# Shaping a nanobody to a LuxR-type domain from Pantoea

The surface this binder covers is mostly helix, with a short loop leading into it and a mixture of aromatic, aliphatic and polar side chains on display. It belongs to an HTH luxR-type domain-containing protein from Pantoea, and the binder is a 116-residue nanobody. Every structure and binding outcome here is a computational prediction, not a measurement.

The target sequence: MELKNRHGQKVSLTTDEISLTWFFMTGMEMNKIADWMALPVHAAYYIKQRLMKKLGVKNNSEFIIWFINYRETSENEKAAQSIPERRVGIIK

The starting nanobody: QVQLQESGGGLVQAGGSLRLSCAASGNIDEDTPVGWYRQAPGKEREFVAGIEEDVIPYADSVKGRFTISRDNAKNTVYLQMNSLKPEDTAVYYCAAISSSLSSVYWGQGTQVTVSS

Co-folded model of the target and the binder:
Amino acid sequence: MELKNRHGQKVSLTTDEISLTWFFMTGMEMNKIADWMALPVHAAYYIKQRLMKKLGVKNNSEFIIWFINYRETSENEKAAQSIPERRVGIIK
Amino acid sequence: QVQLQESGGGLVQAGGSLRLSCAASGNIDEDTPVGWYRQAPGKEREFVAGIEEDVIPYADSVKGRFTISRDNAKNTVYLQMNSLKPEDTAVYYCAAISSSLSSVYWGQGTQVTVSS
Repeated sequence: MELKNRHGQKVSLTTDEISLTWFFMTGMEMNKIADWMALPVHAAYYIKQRLMKKLGVKNNSEFIIWFINYRETSENEKAAQSIPERRVGIIK
Repeated sequence: QVQLQESGGGLVQAGGSLRLSCAASGNIDEDTPVGWYRQAPGKEREFVAGIEEDVIPYADSVKGRFTISRDNAKNTVYLQMNSLKPEDTAVYYCAAISSSLSSVYWGQGTQVTVSS
């Protein structure tokens, strides 16, 4: 998925980086994120650190601020024309 | 493929120190994340410390007492354990992950026993 980082540069996030971002922003702690992603804890931190480097953010606060700005921009673009996708894979 | 062997466990008095080693067959020093985990009897395995490019946050129970480090020349990751407590008694495991995150390699474990 392509998006703009804190510095306005285009970056590409992997599926794991996207998933971790959404889990993190719900307030889930890293151990639980790792469990939900079926990864060892240090792998989840590795993903988070790599993704934060891509985004140009240095700490959790900057990461959260970037996410708020990203959502605001994305909501403005969606207000022009967007259709929510159905969630898939909820069944065990 | 990576094979891991832990060493350095043993019996130590409370307040003492041990240095665990995780030696790898293969290259673990570049983009290979490595973590230390422990499992006490009757408890779930828990994260202790990890290193990828940088050291990641330690478990709260070991901060200030344990230090993770890497020696690329020896293909080995270390866990220096100081100010040991009886609560640190567990089997300690190292784990390495391929940079693609497609494979996780676990060591066999080394017993650490801390007596009062």

Residues are numbered sequentially along each chain, not by an antibody scheme. Each variant is built on and compared with the baseline, the best design so far.

## 1. Glu52Phe

Could Glu52Phe tighten the nanobody's grip? No, predicted binding stays about level. In CDR2, glutamate rests against the target's Tyr46 and Gln49, and phenylalanine does the same. The charge seems dispensable, but the ring finds no new partner, so Glu52 stays.

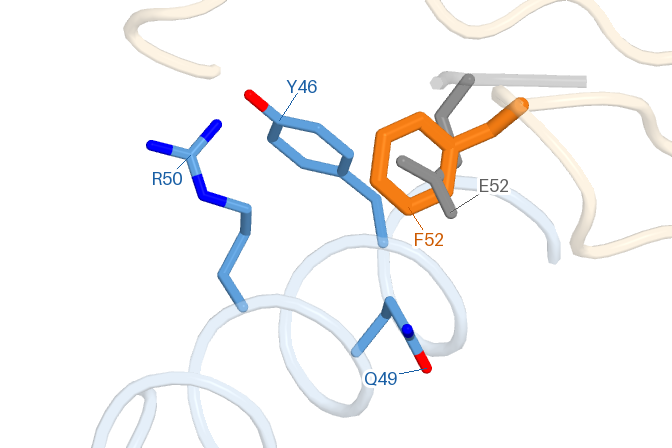
Glu52Phe beside the target's Tyr46, Gln49 and Arg50, with the old side chain gray, the new one orange and target residues blue. The close-ups each come from a single predicted structure, whose polar contacts are dashed; the text goes by what most predictions agree on, which may be fewer bonds.

## 2. Leu101Tyr

Does Leu101Tyr improve, impair or maintain binding? It is predicted to impair it. This CDR3 leucine lies against the target's Tyr46 and Ile47, while the tyrosine variant cannot be placed reliably. A longer, rigid ring may fit that hydrophobic patch poorly.

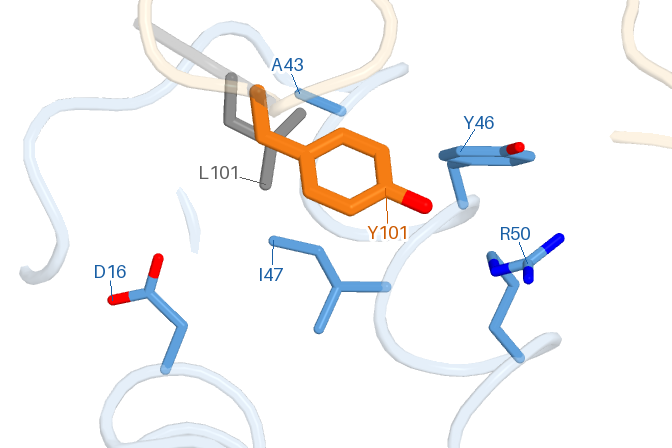
Leu101Tyr with the target's Tyr46, Ile47 and Arg50.

## 3. Pro57Met and Val104Ile

How is binding affected by Pro57Met together with Val104Ile? Negatively, in the model. Pro57 in CDR2 meets the target's Tyr45, and Val104 in CDR3 meets its Pro40. Both side chains grow and the binding arrangement becomes uncertain, but neither mutation can be blamed alone.

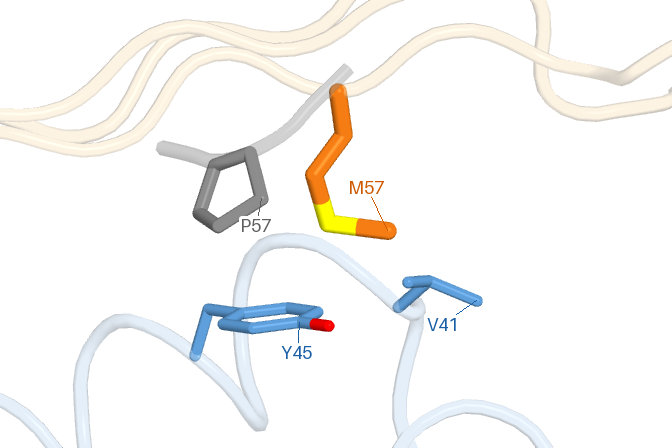
Pro57Met near the target's Val41 and Tyr45.

## 4. Ser99Tyr

Is Ser99Tyr a help, a hindrance or neither? A predicted hindrance. The CDR3 serine only grazes the target's Tyr46 and Arg50. Tyrosine could in principle stack against either, but no dependable complex emerges, perhaps because the ring lacks room.

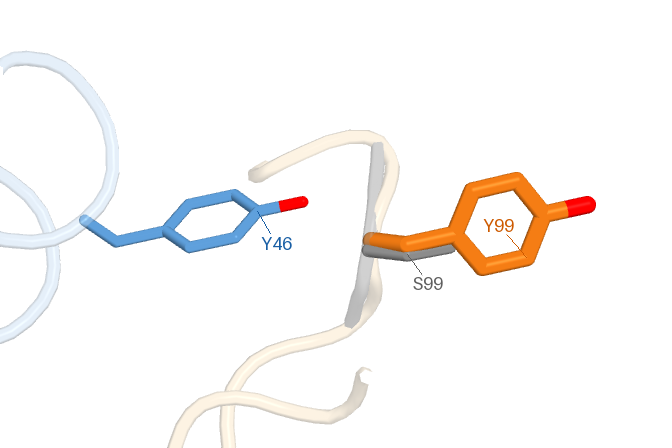
Ser99Tyr beside the target's Tyr46.

## 5. Gly35Ala and Ile56Pro

Would Gly35Ala with Ile56Pro help or hurt? The pair is expected to hurt. The backbone of Gly35 in CDR1 hydrogen-bonds to the target's His42, while Ile56 in CDR2 leans on that histidine and Tyr45. The variant's placement is unclear; an added methyl or a constrained backbone could be responsible.

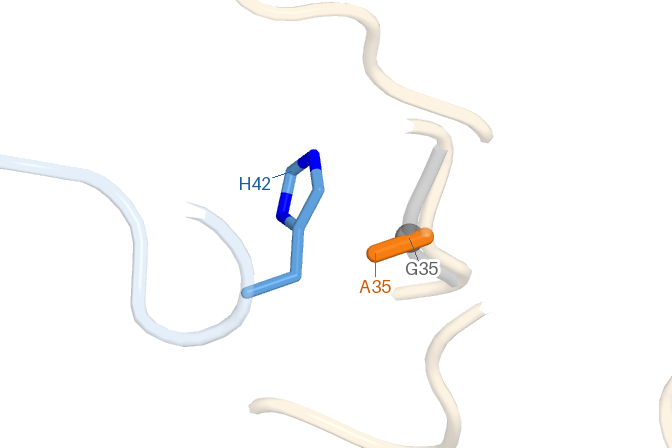
Gly35Ala near the target's His42, with the variant laid onto the earlier design's pose.

## 6. Val104Arg

Could Val104Arg boost binding? No, the prediction is weaker binding. Valine gives the target's Pro40 a compact neighbor, whereas the arginine variant has no well-defined position. A long, charged side chain probably makes a poor partner for this nonpolar ring.

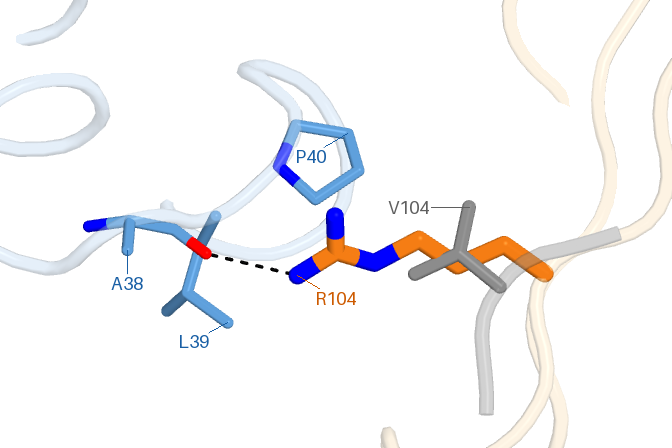
Val104Arg by the target's Ala38, Leu39 and Pro40.

## 7. Val55Thr

Will Val55Thr raise, lower or maintain binding? It roughly maintains it in the model. This CDR2 valine just brushes the target's Gln49, and threonine adds a hydrogen bond to it. That bond may merely replace one with water, and the baseline keeps valine.

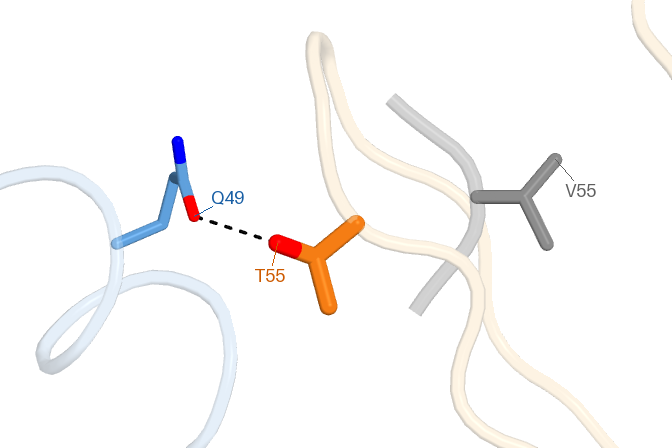
Val55Thr next to the target's Gln49.

## 8. Ala96Asp

What does Ala96Asp do to binding? It is predicted to weaken it. Ala96, early in CDR3, makes only glancing contact with the target's His42. With aspartate the docking becomes doubtful, possibly because a charge is hard to accommodate at the base of the loop.

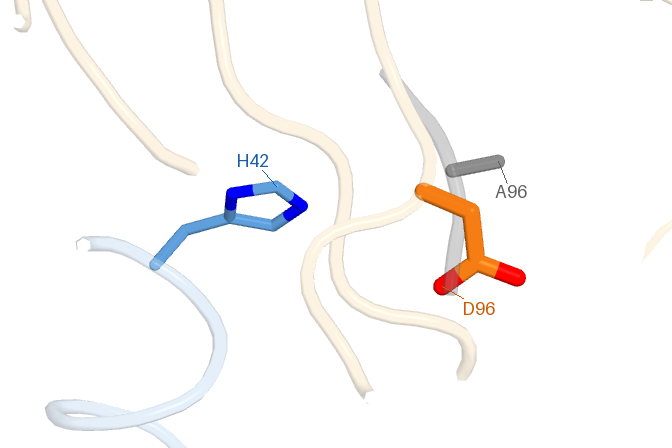
Ala96Asp near the target's His42, with the variant laid onto the earlier design's pose.

## 9. Ala95Gly

What is the verdict on Ala95Gly? A hindrance, by the computation. Ala95 in CDR3 hydrogen-bonds to the target's His42 through its backbone. Glycine retains those atoms, yet the complex is poorly defined, so the methyl may help hold the backbone in place.

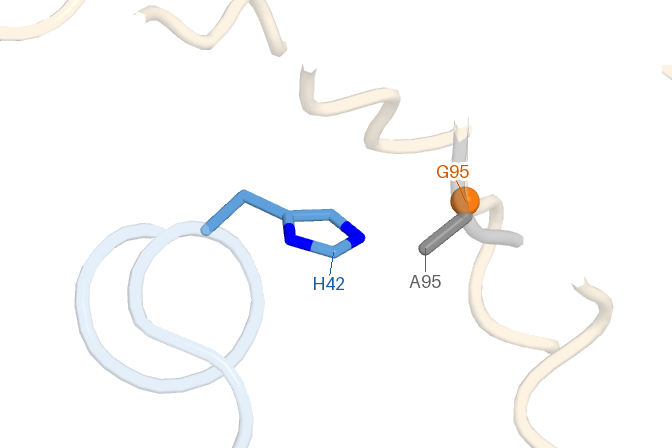
Ala95Gly beside the target's His42.

## 10. Pro33His and Gly35Asn

Do Pro33His and Gly35Asn help or hurt the interaction? Together they are predicted to hurt. In CDR1, Pro33 rests on the target's Tyr46 and Gly35 bonds to its His42. The larger, polar replacements leave no trustworthy arrangement. Crowding is plausible, though their effects cannot be separated.

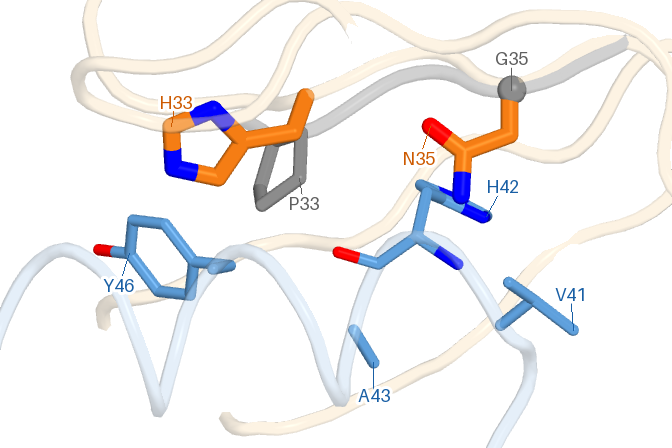
Pro33His and Gly35Asn near the target's His42 and Tyr46, with the variant laid onto the earlier design's pose.

## 11. Gly35Pro

Could Gly35Pro strengthen binding? No, modelled binding falls. Proline restricts the backbone that bonds to the target's His42 and removes its amide hydrogen, and the variant fails to settle convincingly. All three variants replacing Gly35 fare worse, suggesting little room here, although only this one isolates the position.

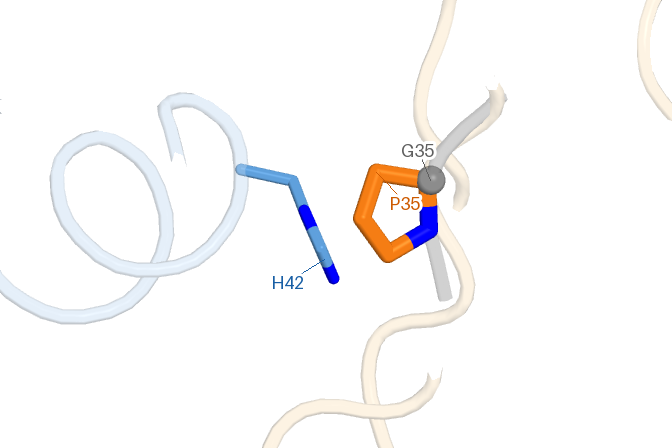
Gly35Pro at the target's His42, with the variant laid onto the earlier design's pose.

## 12. Ile97Tyr

Does Ile97Tyr improve, impair or maintain binding? It is predicted to improve it. In CDR3, isoleucine touches the target's His42 and Ala43; tyrosine keeps Ala43 and trades His42 for Tyr46. Meanwhile, the binder's Pro33 gains packing and a backbone hydrogen bond with His42, and its Leu101 lets go of the target's Tyr46 and Ile47.

The broad ring may cover this part of the helix better, though the gain could also come from the rearrangement around it. Tyr97 joins the baseline.

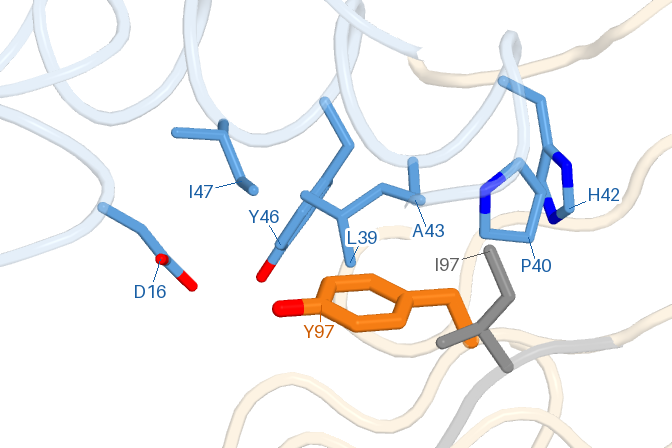
Ile97Tyr among the target's His42, Ala43, Tyr46 and Ile47.

## 13. Ser102Arg and Val104Thr

How is binding affected by Ser102Arg plus Val104Thr, both in CDR3? Positively, according to the prediction. Ser102 has no lasting target contact, but arginine forms a salt bridge with the target's Asp16, hydrogen-bonds to its Met37 backbone and lies along its Leu39. Threonine, close to valine in shape, preserves the contact with Pro40. The binder's Tyr97 now reaches Leu39 too.

Arginine's reach and charge offer a tempting explanation, but neither mutation is tested alone. Both are carried forward.

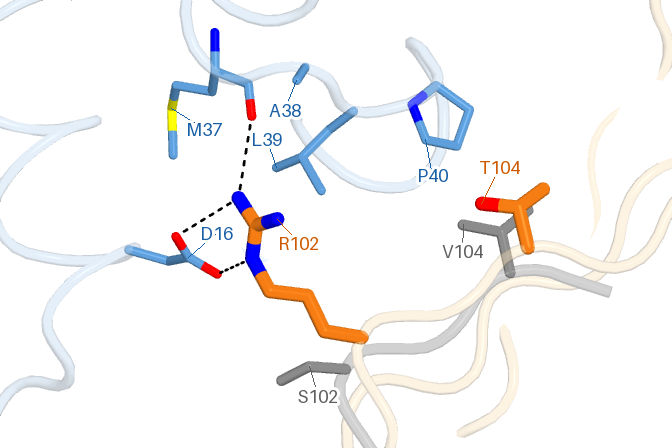
Ser102Arg and Val104Thr with the target's Asp16, Met37, Leu39 and Pro40.

## 14. Gly50Asp

Is Gly50Asp a help, a hindrance or neither? A large hindrance in the prediction. This CDR2 glycine sits at the edge of contact with the target's His42, and the aspartate variant has no credible placement. A lightly touching glycine may mark a space too tight for a side chain, especially a charged one.

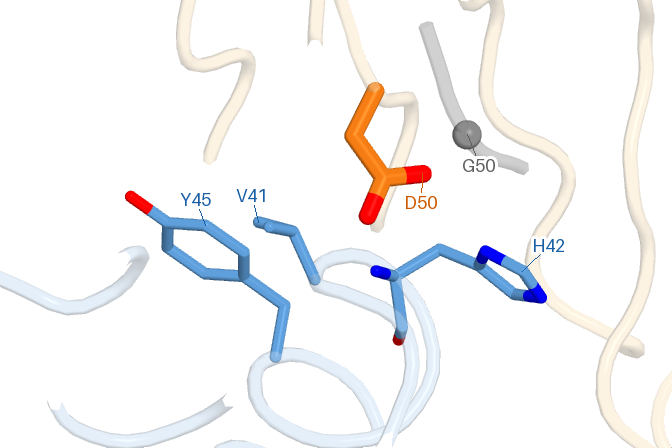
Gly50Asp near the target's Val41, His42 and Tyr45.

## 15. Asp31Gln

Would Asp31Gln help or hurt? Neither, really: computed binding is about the same. In CDR1, aspartate forms a salt bridge with the target's Arg50, whereas glutamine merely skims its Tyr46. The binder's Pro33 also stops packing against His42. These lost contacts apparently count for little, but nothing is gained, so Asp31 remains.

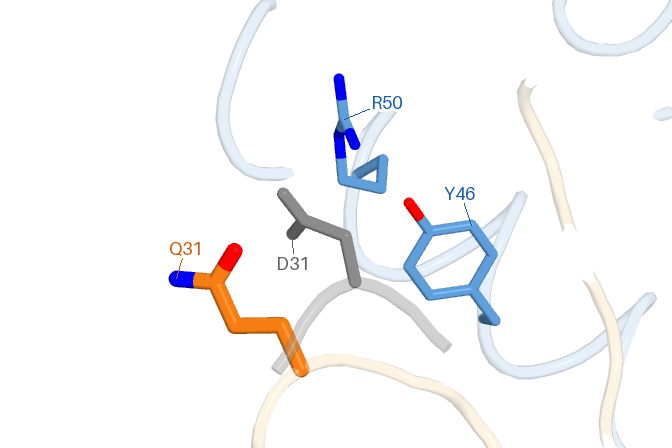
Asp31Gln with the target's Tyr46 and Arg50.

## 16. Glu52Ile

Could Glu52Ile boost binding? Yes, predicted binding rises. Where glutamate meets the target's Tyr46 and Gln49, isoleucine nestles against His42, Tyr45 and Tyr46, and its backbone hydrogen-bonds to Gln49. The binder's Glu53 gains packing with Gln49, while its Pro33 and Phe47 lose their contacts with His42.

Phenylalanine made little difference here, albeit on an earlier baseline, so a compact, branched shape may matter more than hydrophobicity alone. Ile52 is kept.

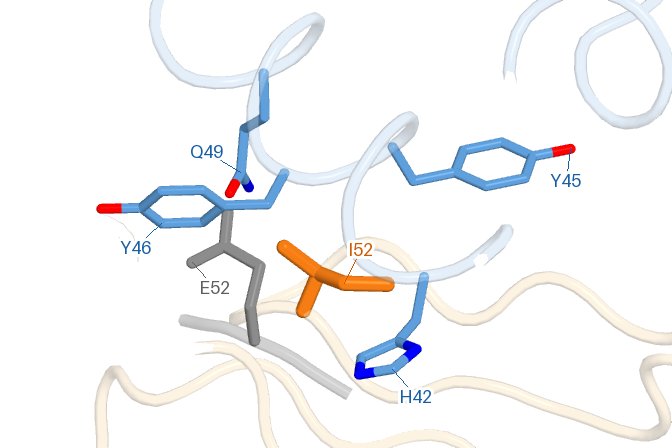
Glu52Ile among the target's His42, Tyr45, Tyr46 and Gln49.

## The resulting nanobody

The best design combines Glu52Ile, Ile97Tyr, Ser102Arg and Val104Thr. Its predicted binding is far better than the starting design's, though confidence in the modelled interface is moderate.

Its sequence: QVQLQESGGGLVQAGGSLRLSCAASGNIDEDTPVGWYRQAPGKEREFVAGIIEDVIPYADSVKGRFTISRDNAKNTVYLQMNSLKPEDTAVYYCAAYSSSLRSTYWGQGTQVTVSS

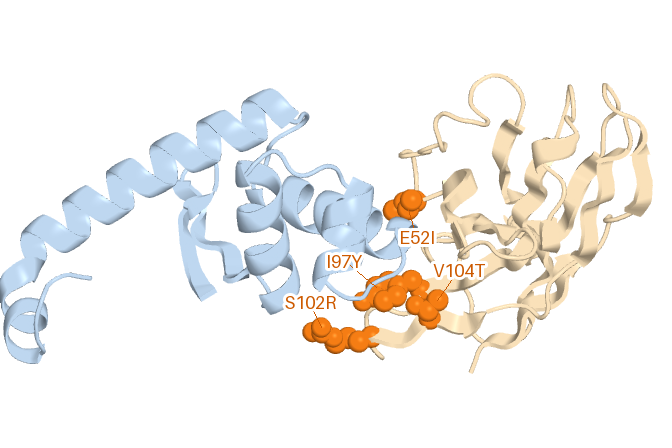
The whole final complex, with the target pale blue, the binder pale orange and side chains that differ from the start as orange spheres.

## What this target wants

The predictions favor a close fit around the target's His42. The binder's framework Tyr37 hydrogen-bonds to that residue and to the backbone of Val41 and His42, the Ala95 backbone adds another bond to the histidine, and Phe47 covers Val41. Nearby, the models prefer glycine at binder positions 35 and 50 and alanine at 95 and 96.

Along the helix, they favor shape-matched packing: branched Ile52 against the target's His42, Tyr45 and Tyr46, aromatic Tyr97 across its Leu39, Ala43 and Tyr46, and prolines 33 and 57 against the two tyrosines. Polar contacts complete the interface, with binder Arg102 reaching Asp16, Glu53 pairing with Lys53, Asp54 bonding to Gln49 and Ser99 to Tyr46. Binder position 104 appears to suit a small, branched side chain beside Pro40.

The predictions argue against aspartate at binder positions 96 and especially 50, proline at 35, tyrosine at 99 or 101, and arginine at 104.